Researcher: The site on our target, a PqqD family peptide modification chaperone from an Actinomycetes bacterium, poses a mixed chemical problem: its strands and loops present greasy and aromatic side chains right beside charged ones. How does a nanobody cover the first kind while accommodating the second?

The target sequence is: MVIWSRAGNVLWRSVPGYLVLATDGGTPSEVFGSGSEVWELLQHPVETEALVTALAEAYSTTVELVRPAVERLLEQLLAGGYVEQTG

The starting nanobody is: QVQLVESGGGLVQPGGSLRLSCAASGSISSLHLVGWYRQAPGEQRESVASMPRSGGTNYADSVKGRFTISRDNAKNTVALQMNSLKPEDTAVYYCHALRFRRREFYDYWGQGTQVTVSS

A model of the two together, with the target as the first chain:
């Protein structure tokens, strides 16, 4: 099981459909769509499956339809240094 | 430092239209986000519409299809066209800008302009 959490020292701002993030010394990254909602759910450490389930429920759709997009977003956030994974 | 000044608020009947304008003291093309918030008495300030520097627009669900945000980079203005106004749109509307510089995000707010939708 992989647990995701926000990395330390991340600056951010969000509005519906838009999230902007920056680490120390980095340029800001913009994330559109459900990224702001994913970021909100990461206020506390969360397993990948719990995150995918919460988003599927929020968008009234299936886990199978949501999972690929959520996993790609988590990989993007990880590559940017905005999240950490354990497990 | 960015100064923002709103105008165009007022009293309008339900179903009517208003256009809000926000003049900025500096170039808006360099700001990461420009937008509009509103706050009714006793409620939390909420995002209404926004435009990232990279393009596109975002709207709160309650105003989609009725409100349109736009900007004029040459005149350093941001506008909010509000159509099909409802009594629940009554609020103070604030222009907002977000700047990222020197490793920090800075928020700038206007003084607000009152919009009242009442029969």
């Amino acid at each position: 099981m992989v647990i995701w959490s926000r990395a330390g020292n991340v600056l951010w701002r969000s509005v519906p459909g838009y999230l902007v993030l920056a680490t120390d010394g980095g340029t800001p990254s913009e994330v559109f769509g459900s990224g702001s909602e994913v970021w909100e759910l990461l206020q506390h450490p969360v397993e990948t499956e719990a995150l995918v389930t919460a988003l599927a429920e929020a968008y009234s759709t299936t886990v199978e339809l949501v999972r690929p997009a959520v996993e790609r977003l988590l990989e993007q956030l990880l590559a940017g240094g905005y999240v950490e994974q354990t497990g | 430092q960015v100064q923002l000044v709103e105008s165009g608020g007022g009293l309008v009947q339900p179903g009517g239209s208003l256009r809000l304008s926000c003049a900025a003291s500096g170039s808006i093309s360099s700001l990461h986000l420009v937008g509009w918030y509103r706050q009714a008495p006793g409620e939390q300030r909420e995002s209404v519409a926004s435009m990232p520097r990279s393009g596109g627009t975002n709207y709160a669900d309650s105003v989609k299809g009725r409100f349109t945000i736009s900007r004029d980079n040459a005149k350093n203005t941001v506008a909010l066209q509000m159509n099909s106004l409802k009594p629940e749109d009554t609020a103070v509307y604030y222009c907002h800008a977000l700047r990222f510089r020197r490793r920090e995000f800075y928020d700038y707010w206007g003084q607000g302009t009152q919009v009242t939708v009442s029969s």

Modeller: Every gain, loss or tie discussed here is a computational estimate, as is every structure. Numbering runs sequentially along each chain, with no antibody scheme. At the start, the nanobody's CDR3 lies over the target's Leu11 to Arg13, Ala22 and Pro28, while CDR1 and CDR2 meet the target's Val15, Tyr18, Glu30 and Phe32. Each step makes a mutation in the template, meaning the best design so far.

Researcher: Should alanine in place of Pro52, in CDR2, be considered a gain-of-binding variant?

Modeller: No, it is predicted to lose binding. Both side chains rest against the target's Tyr18 and Phe32. Elsewhere, the binder's Asn58 gains a hydrogen bond to the target's Pro16 backbone and its Arg103 a salt bridge to Asp24, while its framework Ser47 leaves Val15. These shifts do not clearly explain the loss. Proline stays.

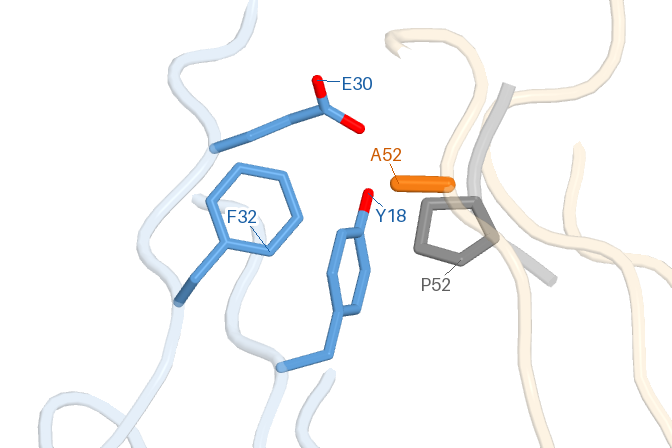
Alanine in place of Pro52 near the target's Tyr18, Glu30 and Phe32, with the old side chain gray, the new one orange and target residues blue. These views use one predicted model apiece and draw its polar contacts as dashes; the text goes by what most predictions agree on, which may be fewer bonds.

Researcher: How would you tag glycine in place of Ser50, also in CDR2: better, worse or tie?

Modeller: A predicted tie. Serine only grazes the target's Val15, and glycine makes no lasting contact, although the binder's Asn58 again finds the Pro16 backbone. The serine side chain seems to contribute little. A tie leaves the template as it is.

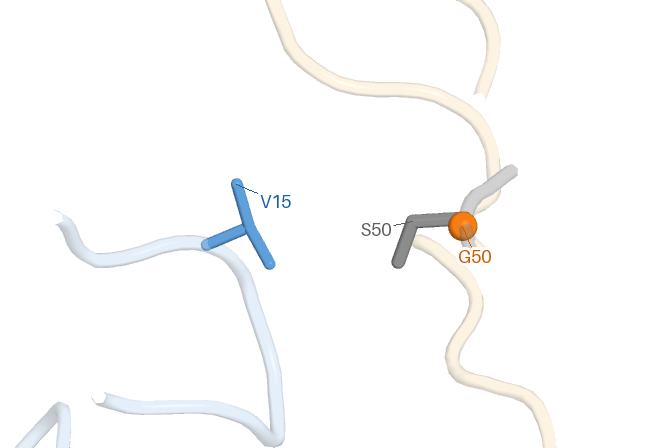
Glycine in place of Ser50, shown with the target's Val15.

Researcher: In the model, does tyrosine in place of Phe105, in CDR3, tighten or loosen the complex?

Modeller: It loosens the modelled complex greatly. Phenylalanine nestles among the target's Leu11, Trp12, Arg13, Val20 and Ala22, whereas the tyrosine variant cannot be placed with confidence. The only addition is a hydroxyl, so I infer that this largely nonpolar patch lacks either room or a hydrogen-bonding partner for it. Phenylalanine is retained.

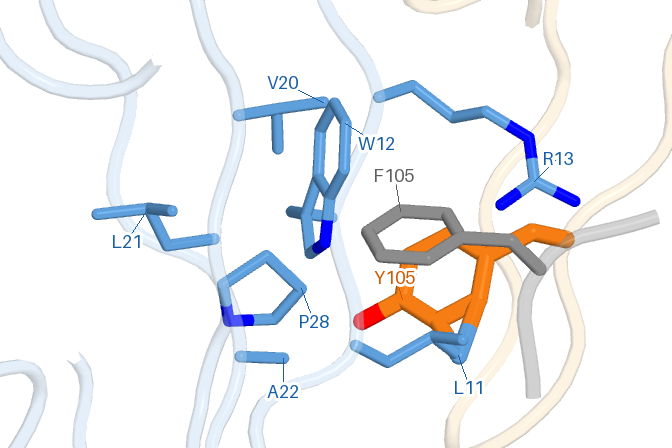
Tyrosine in place of Phe105, with the target's Leu11, Trp12, Arg13, Val20, Leu21, Ala22 and Pro28.

Researcher: Any binding penalty from tyrosine in place of Leu98, in the same loop?

Modeller: Yes, a predicted penalty. Leucine lies against the target's Arg13. Tyrosine keeps that contact and reaches Val20, but the binder's Phe105 loses touch with Ala22. The larger ring may crowd its neighbour, which also uses Val20. The template keeps leucine.

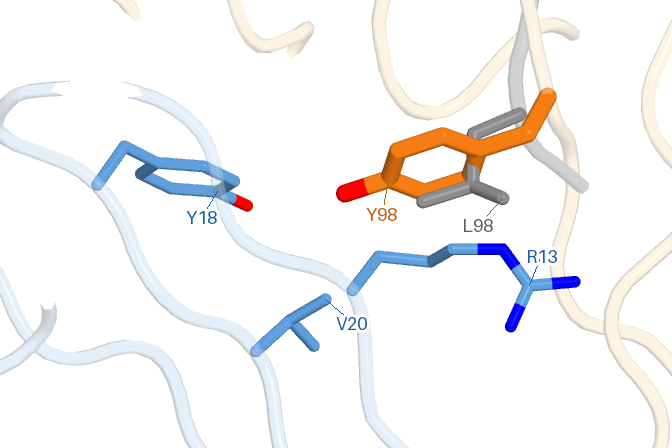
Tyrosine in place of Leu98 beside the target's Arg13, Tyr18 and Val20.

Researcher: Does glycine in place of Asn58, in CDR2, count as a gain-of-binding variant?

Modeller: Yes, it gains binding in the prediction. Asparagine skims the target's Pro16, Gly17 and Tyr18, while glycine only brushes Pro16. No new contact accounts for the gain. Possibly a polar side chain here sheds water for little return, or hinders the approach to this turn of the target. Gly58 enters the template.

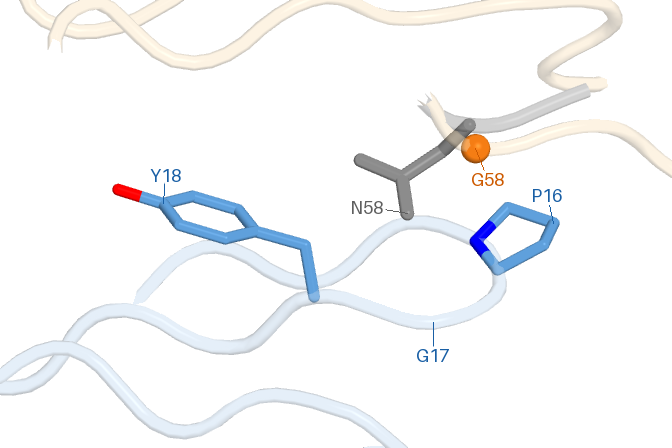
Glycine in place of Asn58, with the target's Pro16, Gly17 and Tyr18.

Researcher: Better, worse or tie for tyrosine in place of that new Gly58?

Modeller: Worse, by the model's estimate. Where glycine hardly meets the target, tyrosine presses against its Gly17, Tyr18 and Phe32, but the binder's Leu33 comes away from Val15. Since glycine outperforms both asparagine and tyrosine, I suspect that bulk here interferes with how the surrounding surface settles. Glycine remains.

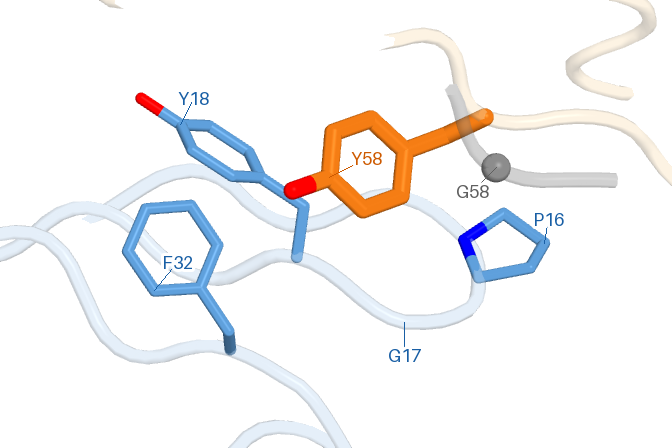
Tyrosine in place of Gly58 near the target's Pro16, Gly17, Tyr18 and Phe32.

Researcher: Is the modelled complex tighter or looser with tryptophan in place of Phe100, in CDR3?

Modeller: It is predicted to be tighter. Phenylalanine covers the target's Ala22 and Pro28, and tryptophan extends that coverage to Leu11. The binder's Phe105 also reaches Pro28, and its His32 forms a hydrogen bond to Tyr18. The broader ring probably buries more of this hydrophobic surface. Trp100 joins Gly58 in the template.

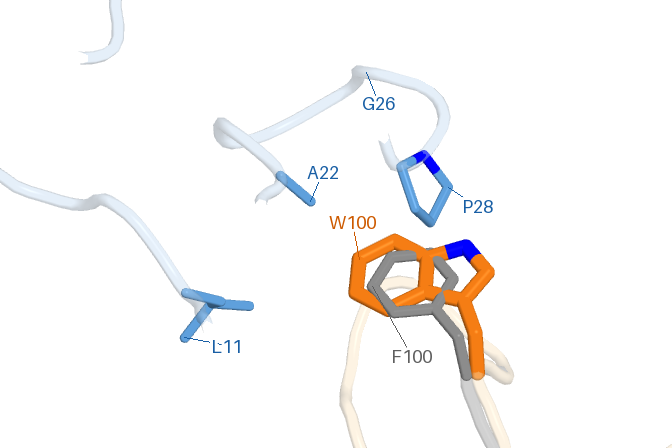
Tryptophan in place of Phe100, with the target's Leu11, Ala22, Gly26 and Pro28.

Researcher: On this template, is there a binding penalty from alanine in place of Pro52?

Modeller: None predicted, and no bonus either. Proline here contacts the target's Tyr18, and alanine contacts both Tyr18 and Phe32. Meanwhile the binder gives up the hydrogen bonds from His32 to Tyr18 and from Ser54 to Glu30, along with Leu33's contact with Val15. The contacts leave the tie unexplained, but the earlier penalty evidently depends on the background. Proline is kept.

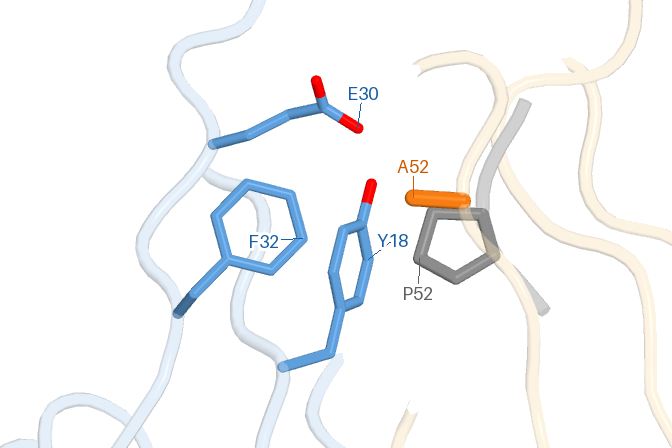
Alanine in place of Pro52 in the Trp100 template, with the target's Tyr18, Glu30 and Phe32.

Researcher: Should glutamate in place of Ser50 be considered a gain-of-binding variant?

Modeller: No, it suffers a large predicted loss. Serine lightly touches the target's Val15 and Pro16. Glutamate pushes up against Val15, and the binder's His32 loses its hydrogen bond to Tyr18. A carboxylate is costly to strip of water, and valine offers no compensation. With glycine tolerated earlier, the likely trouble is added charge, bulk or both. Serine stays.

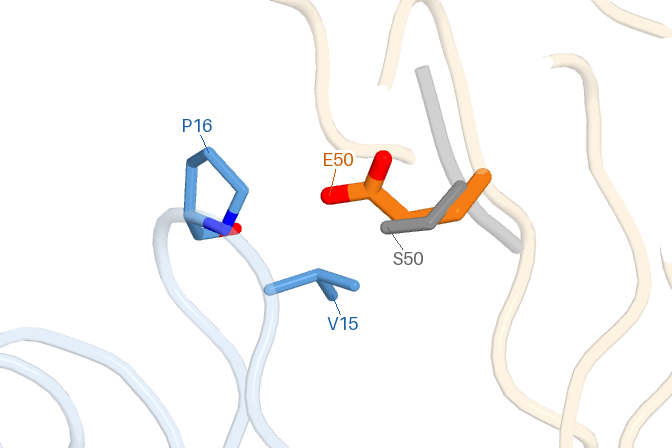
Glutamate in place of Ser50 beside the target's Val15 and Pro16.

Researcher: Which tag fits leucine in place of His32, in CDR1: better, worse or tie?

Modeller: Better, as computed. Histidine hydrogen-bonds to the target's Tyr18 and leans on Val20, whereas leucine only grazes both, and the binder's Phe105 loses Pro28. The contacts alone do not explain the improvement. One possibility is that partly burying a polar imidazole costs more than its hydrogen bond repays. Leu32 is carried forward with Gly58 and Trp100.

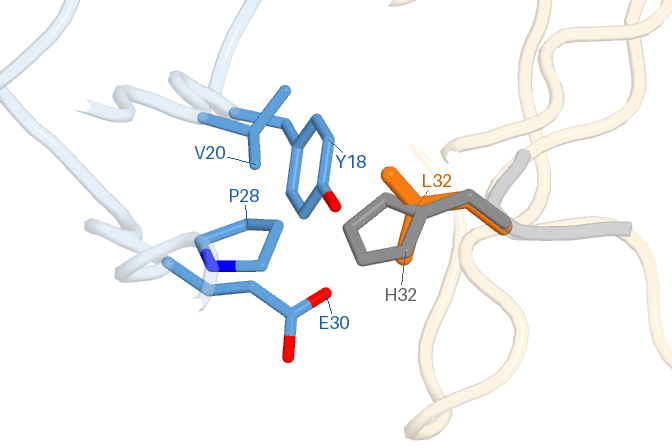
Leucine in place of His32, with the target's Tyr18, Val20, Pro28 and Glu30.

Researcher: Does arginine in place of Gly56, in CDR2, tighten or loosen the complex?

Modeller: Neither; the modelled binding is about the same. Glycine has no stable contact with the target. Arginine lies against the target's Phe32, a reasonable partner for its flat, charged tip, but the binder's Ser54 loses its hydrogen bond to Glu30. The two effects may cancel, and the template is unchanged.

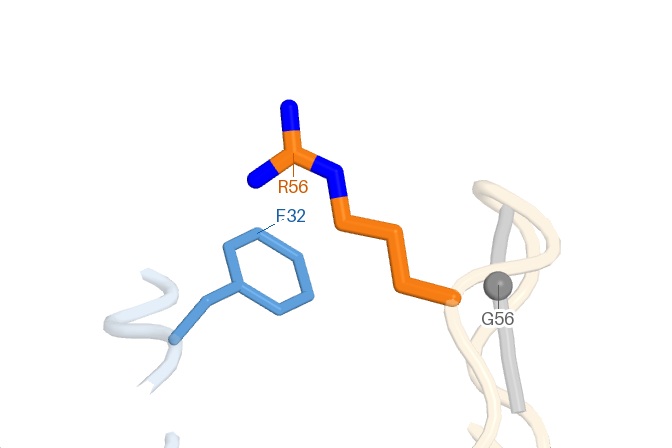
Arginine in place of Gly56, shown with the target's Phe32.

Researcher: With Leu32 present, any binding penalty from alanine in place of Pro52?

Modeller: The prediction shows neither penalty nor bonus. Both residues sit against the target's Tyr18 and Phe32, though with alanine the binder again loses the Leu33 contact with Val15 and the Ser54 bond to Glu30. A small nonpolar side chain seems sufficient in this background, but alanine has no advantage, so proline remains.

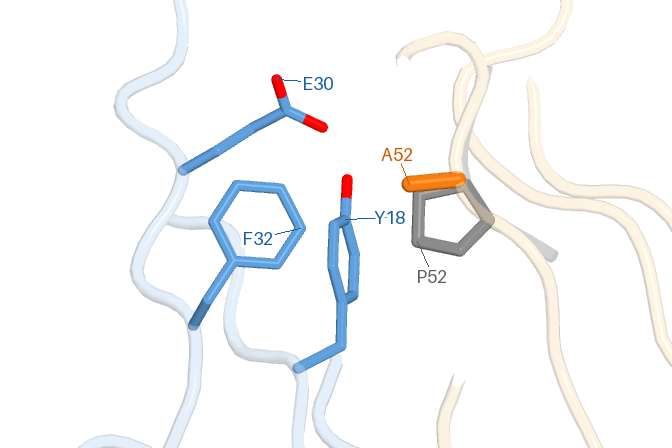
Alanine in place of Pro52 in the Leu32 template, with the target's Tyr18, Glu30 and Phe32.

Researcher: Is tyrosine in place of Arg103, in CDR3, a gain-of-binding variant?

Modeller: No, the predicted effect is neutral. Arginine makes only glancing contact with the target's Leu11, Asp24 and Gly25, and tyrosine settles against Gly25. Arginine has no steady salt bridge to Asp24 in this template, which may be why its charge is dispensable. The mutation is not adopted.

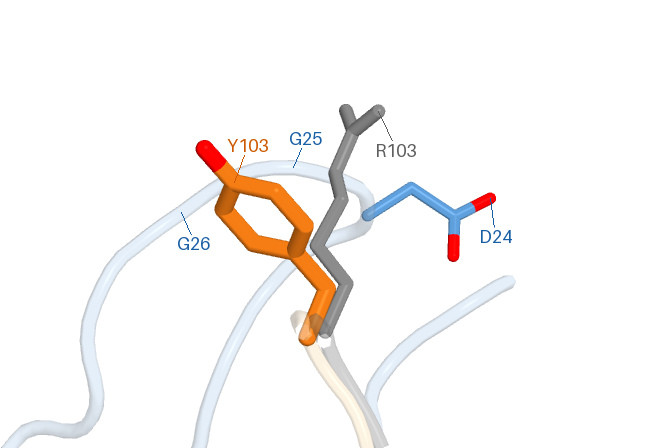
Tyrosine in place of Arg103 near the target's Asp24, Gly25 and Gly26.

Researcher: Would you tag glutamate in place of Trp100 as better, worse or tie?

Modeller: Far worse, in the prediction. Tryptophan spans the target's Leu11, Ala22 and Pro28, while glutamate holds only Pro28, and a new contact between the binder's Arg103 and Gly25 does not make up for it. Taken with the phenylalanine result, this suggests that the patch rewards broad nonpolar coverage and has little use for a negative charge. Tryptophan stays.

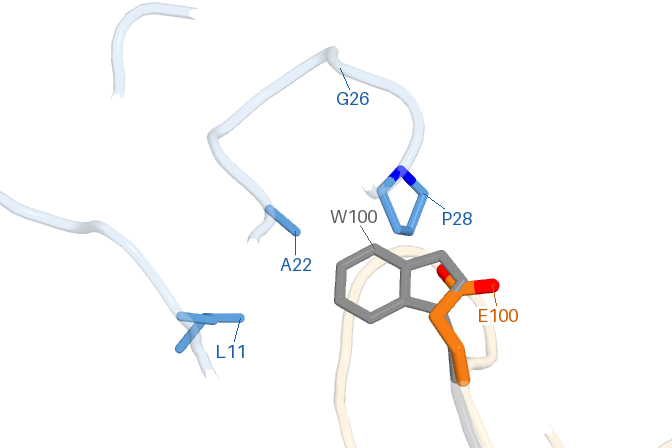
Glutamate in place of Trp100, with the target's Leu11, Ala22, Gly26 and Pro28.

Researcher: In the model, does methionine in place of Val34, in CDR1, tighten or loosen the complex?

Modeller: Neither; computed binding is essentially unchanged. Valine and methionine both lack a sustained contact with the target, which probably explains the indifference, although the neighbouring Leu33 slips off the target's Val15. The template keeps valine.

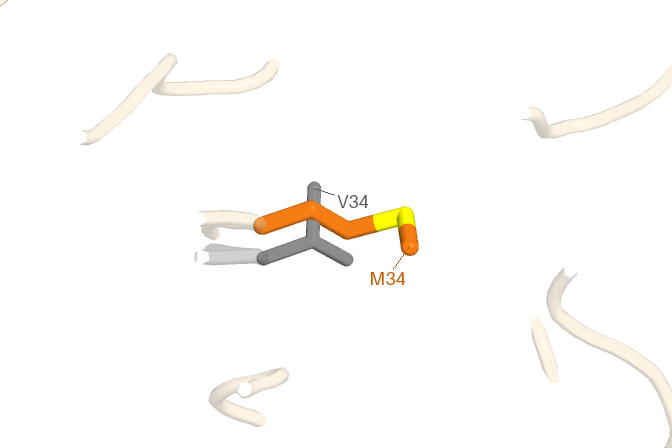
Methionine in place of Val34, with no target residue close enough to be drawn.

Researcher: Any binding penalty from isoleucine in place of Glu104, in CDR3?

Modeller: None is predicted, nor any bonus. Each side chain just brushes the target's Leu11. Trading charge for a greasy group presumably achieves little where so little is buried. Glutamate remains.

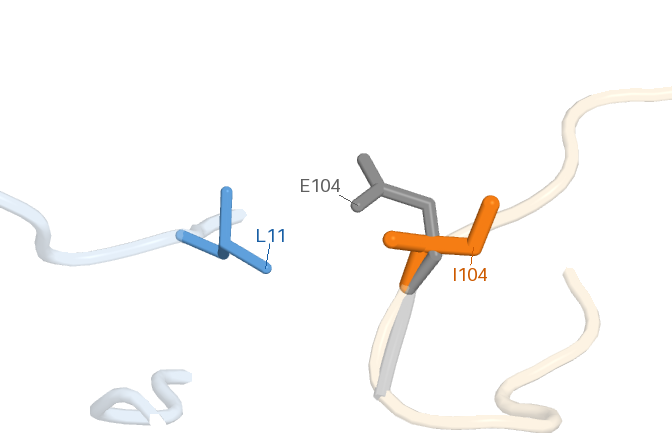
Isoleucine in place of Glu104, shown with the target's Leu11.

Researcher: Which design comes out best overall?

Modeller: The template carrying leucine in place of His32, glycine in place of Asn58 and tryptophan in place of Phe100. It is predicted to bind far better than the starting nanobody, with a confidently modelled interface.

Its sequence is: QVQLVESGGGLVQPGGSLRLSCAASGSISSLLLVGWYRQAPGEQRESVASMPRSGGTGYADSVKGRFTISRDNAKNTVALQMNSLKPEDTAVYYCHALRWRRREFYDYWGQGTQVTVSS

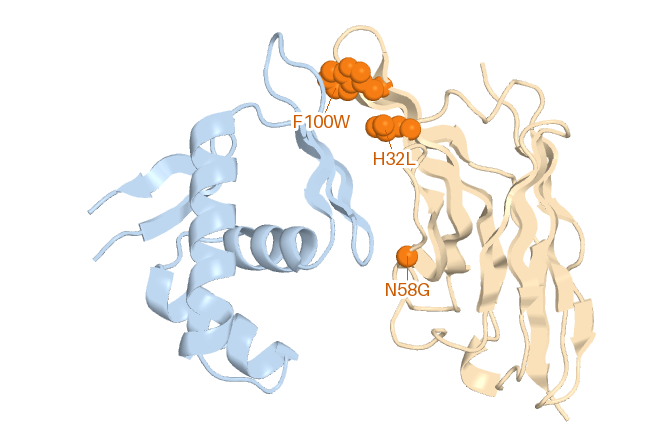
The whole final complex, with the target pale blue, the binder pale orange and the side chains that differ from the start as orange spheres.

Researcher: So what does this target want from a binder?

Modeller: The predictions favor two aromatic anchors in CDR3: Trp100 across the target's Leu11, Ala22 and Pro28, and Phe105 against its Leu11, Trp12, Arg13 and Val20. Beside them, the binder's Leu98 rests on Arg13 and its Asp107 forms a salt bridge with that arginine. Further along, the binder's Leu33 covers Val15 and Tyr18, Ser47 touches Val15, the compact Pro52 meets Tyr18 and Phe32, and Ser54 hydrogen-bonds to Glu30. The roles of Leu33, Ser47, Ser54 and Asp107 rest on modelled contacts alone, since no step mutates them.

Around this core, the predictions favor leucine over histidine at binder position 32, glycine at 58 and a small, uncharged residue at 50. Positions 34, 56, 103 and 104 tolerate the replacements tried without benefit. The models argue against glutamate at 50 or 100, tyrosine at 58 or 98, and even one extra hydroxyl on the tip of the ring at 105.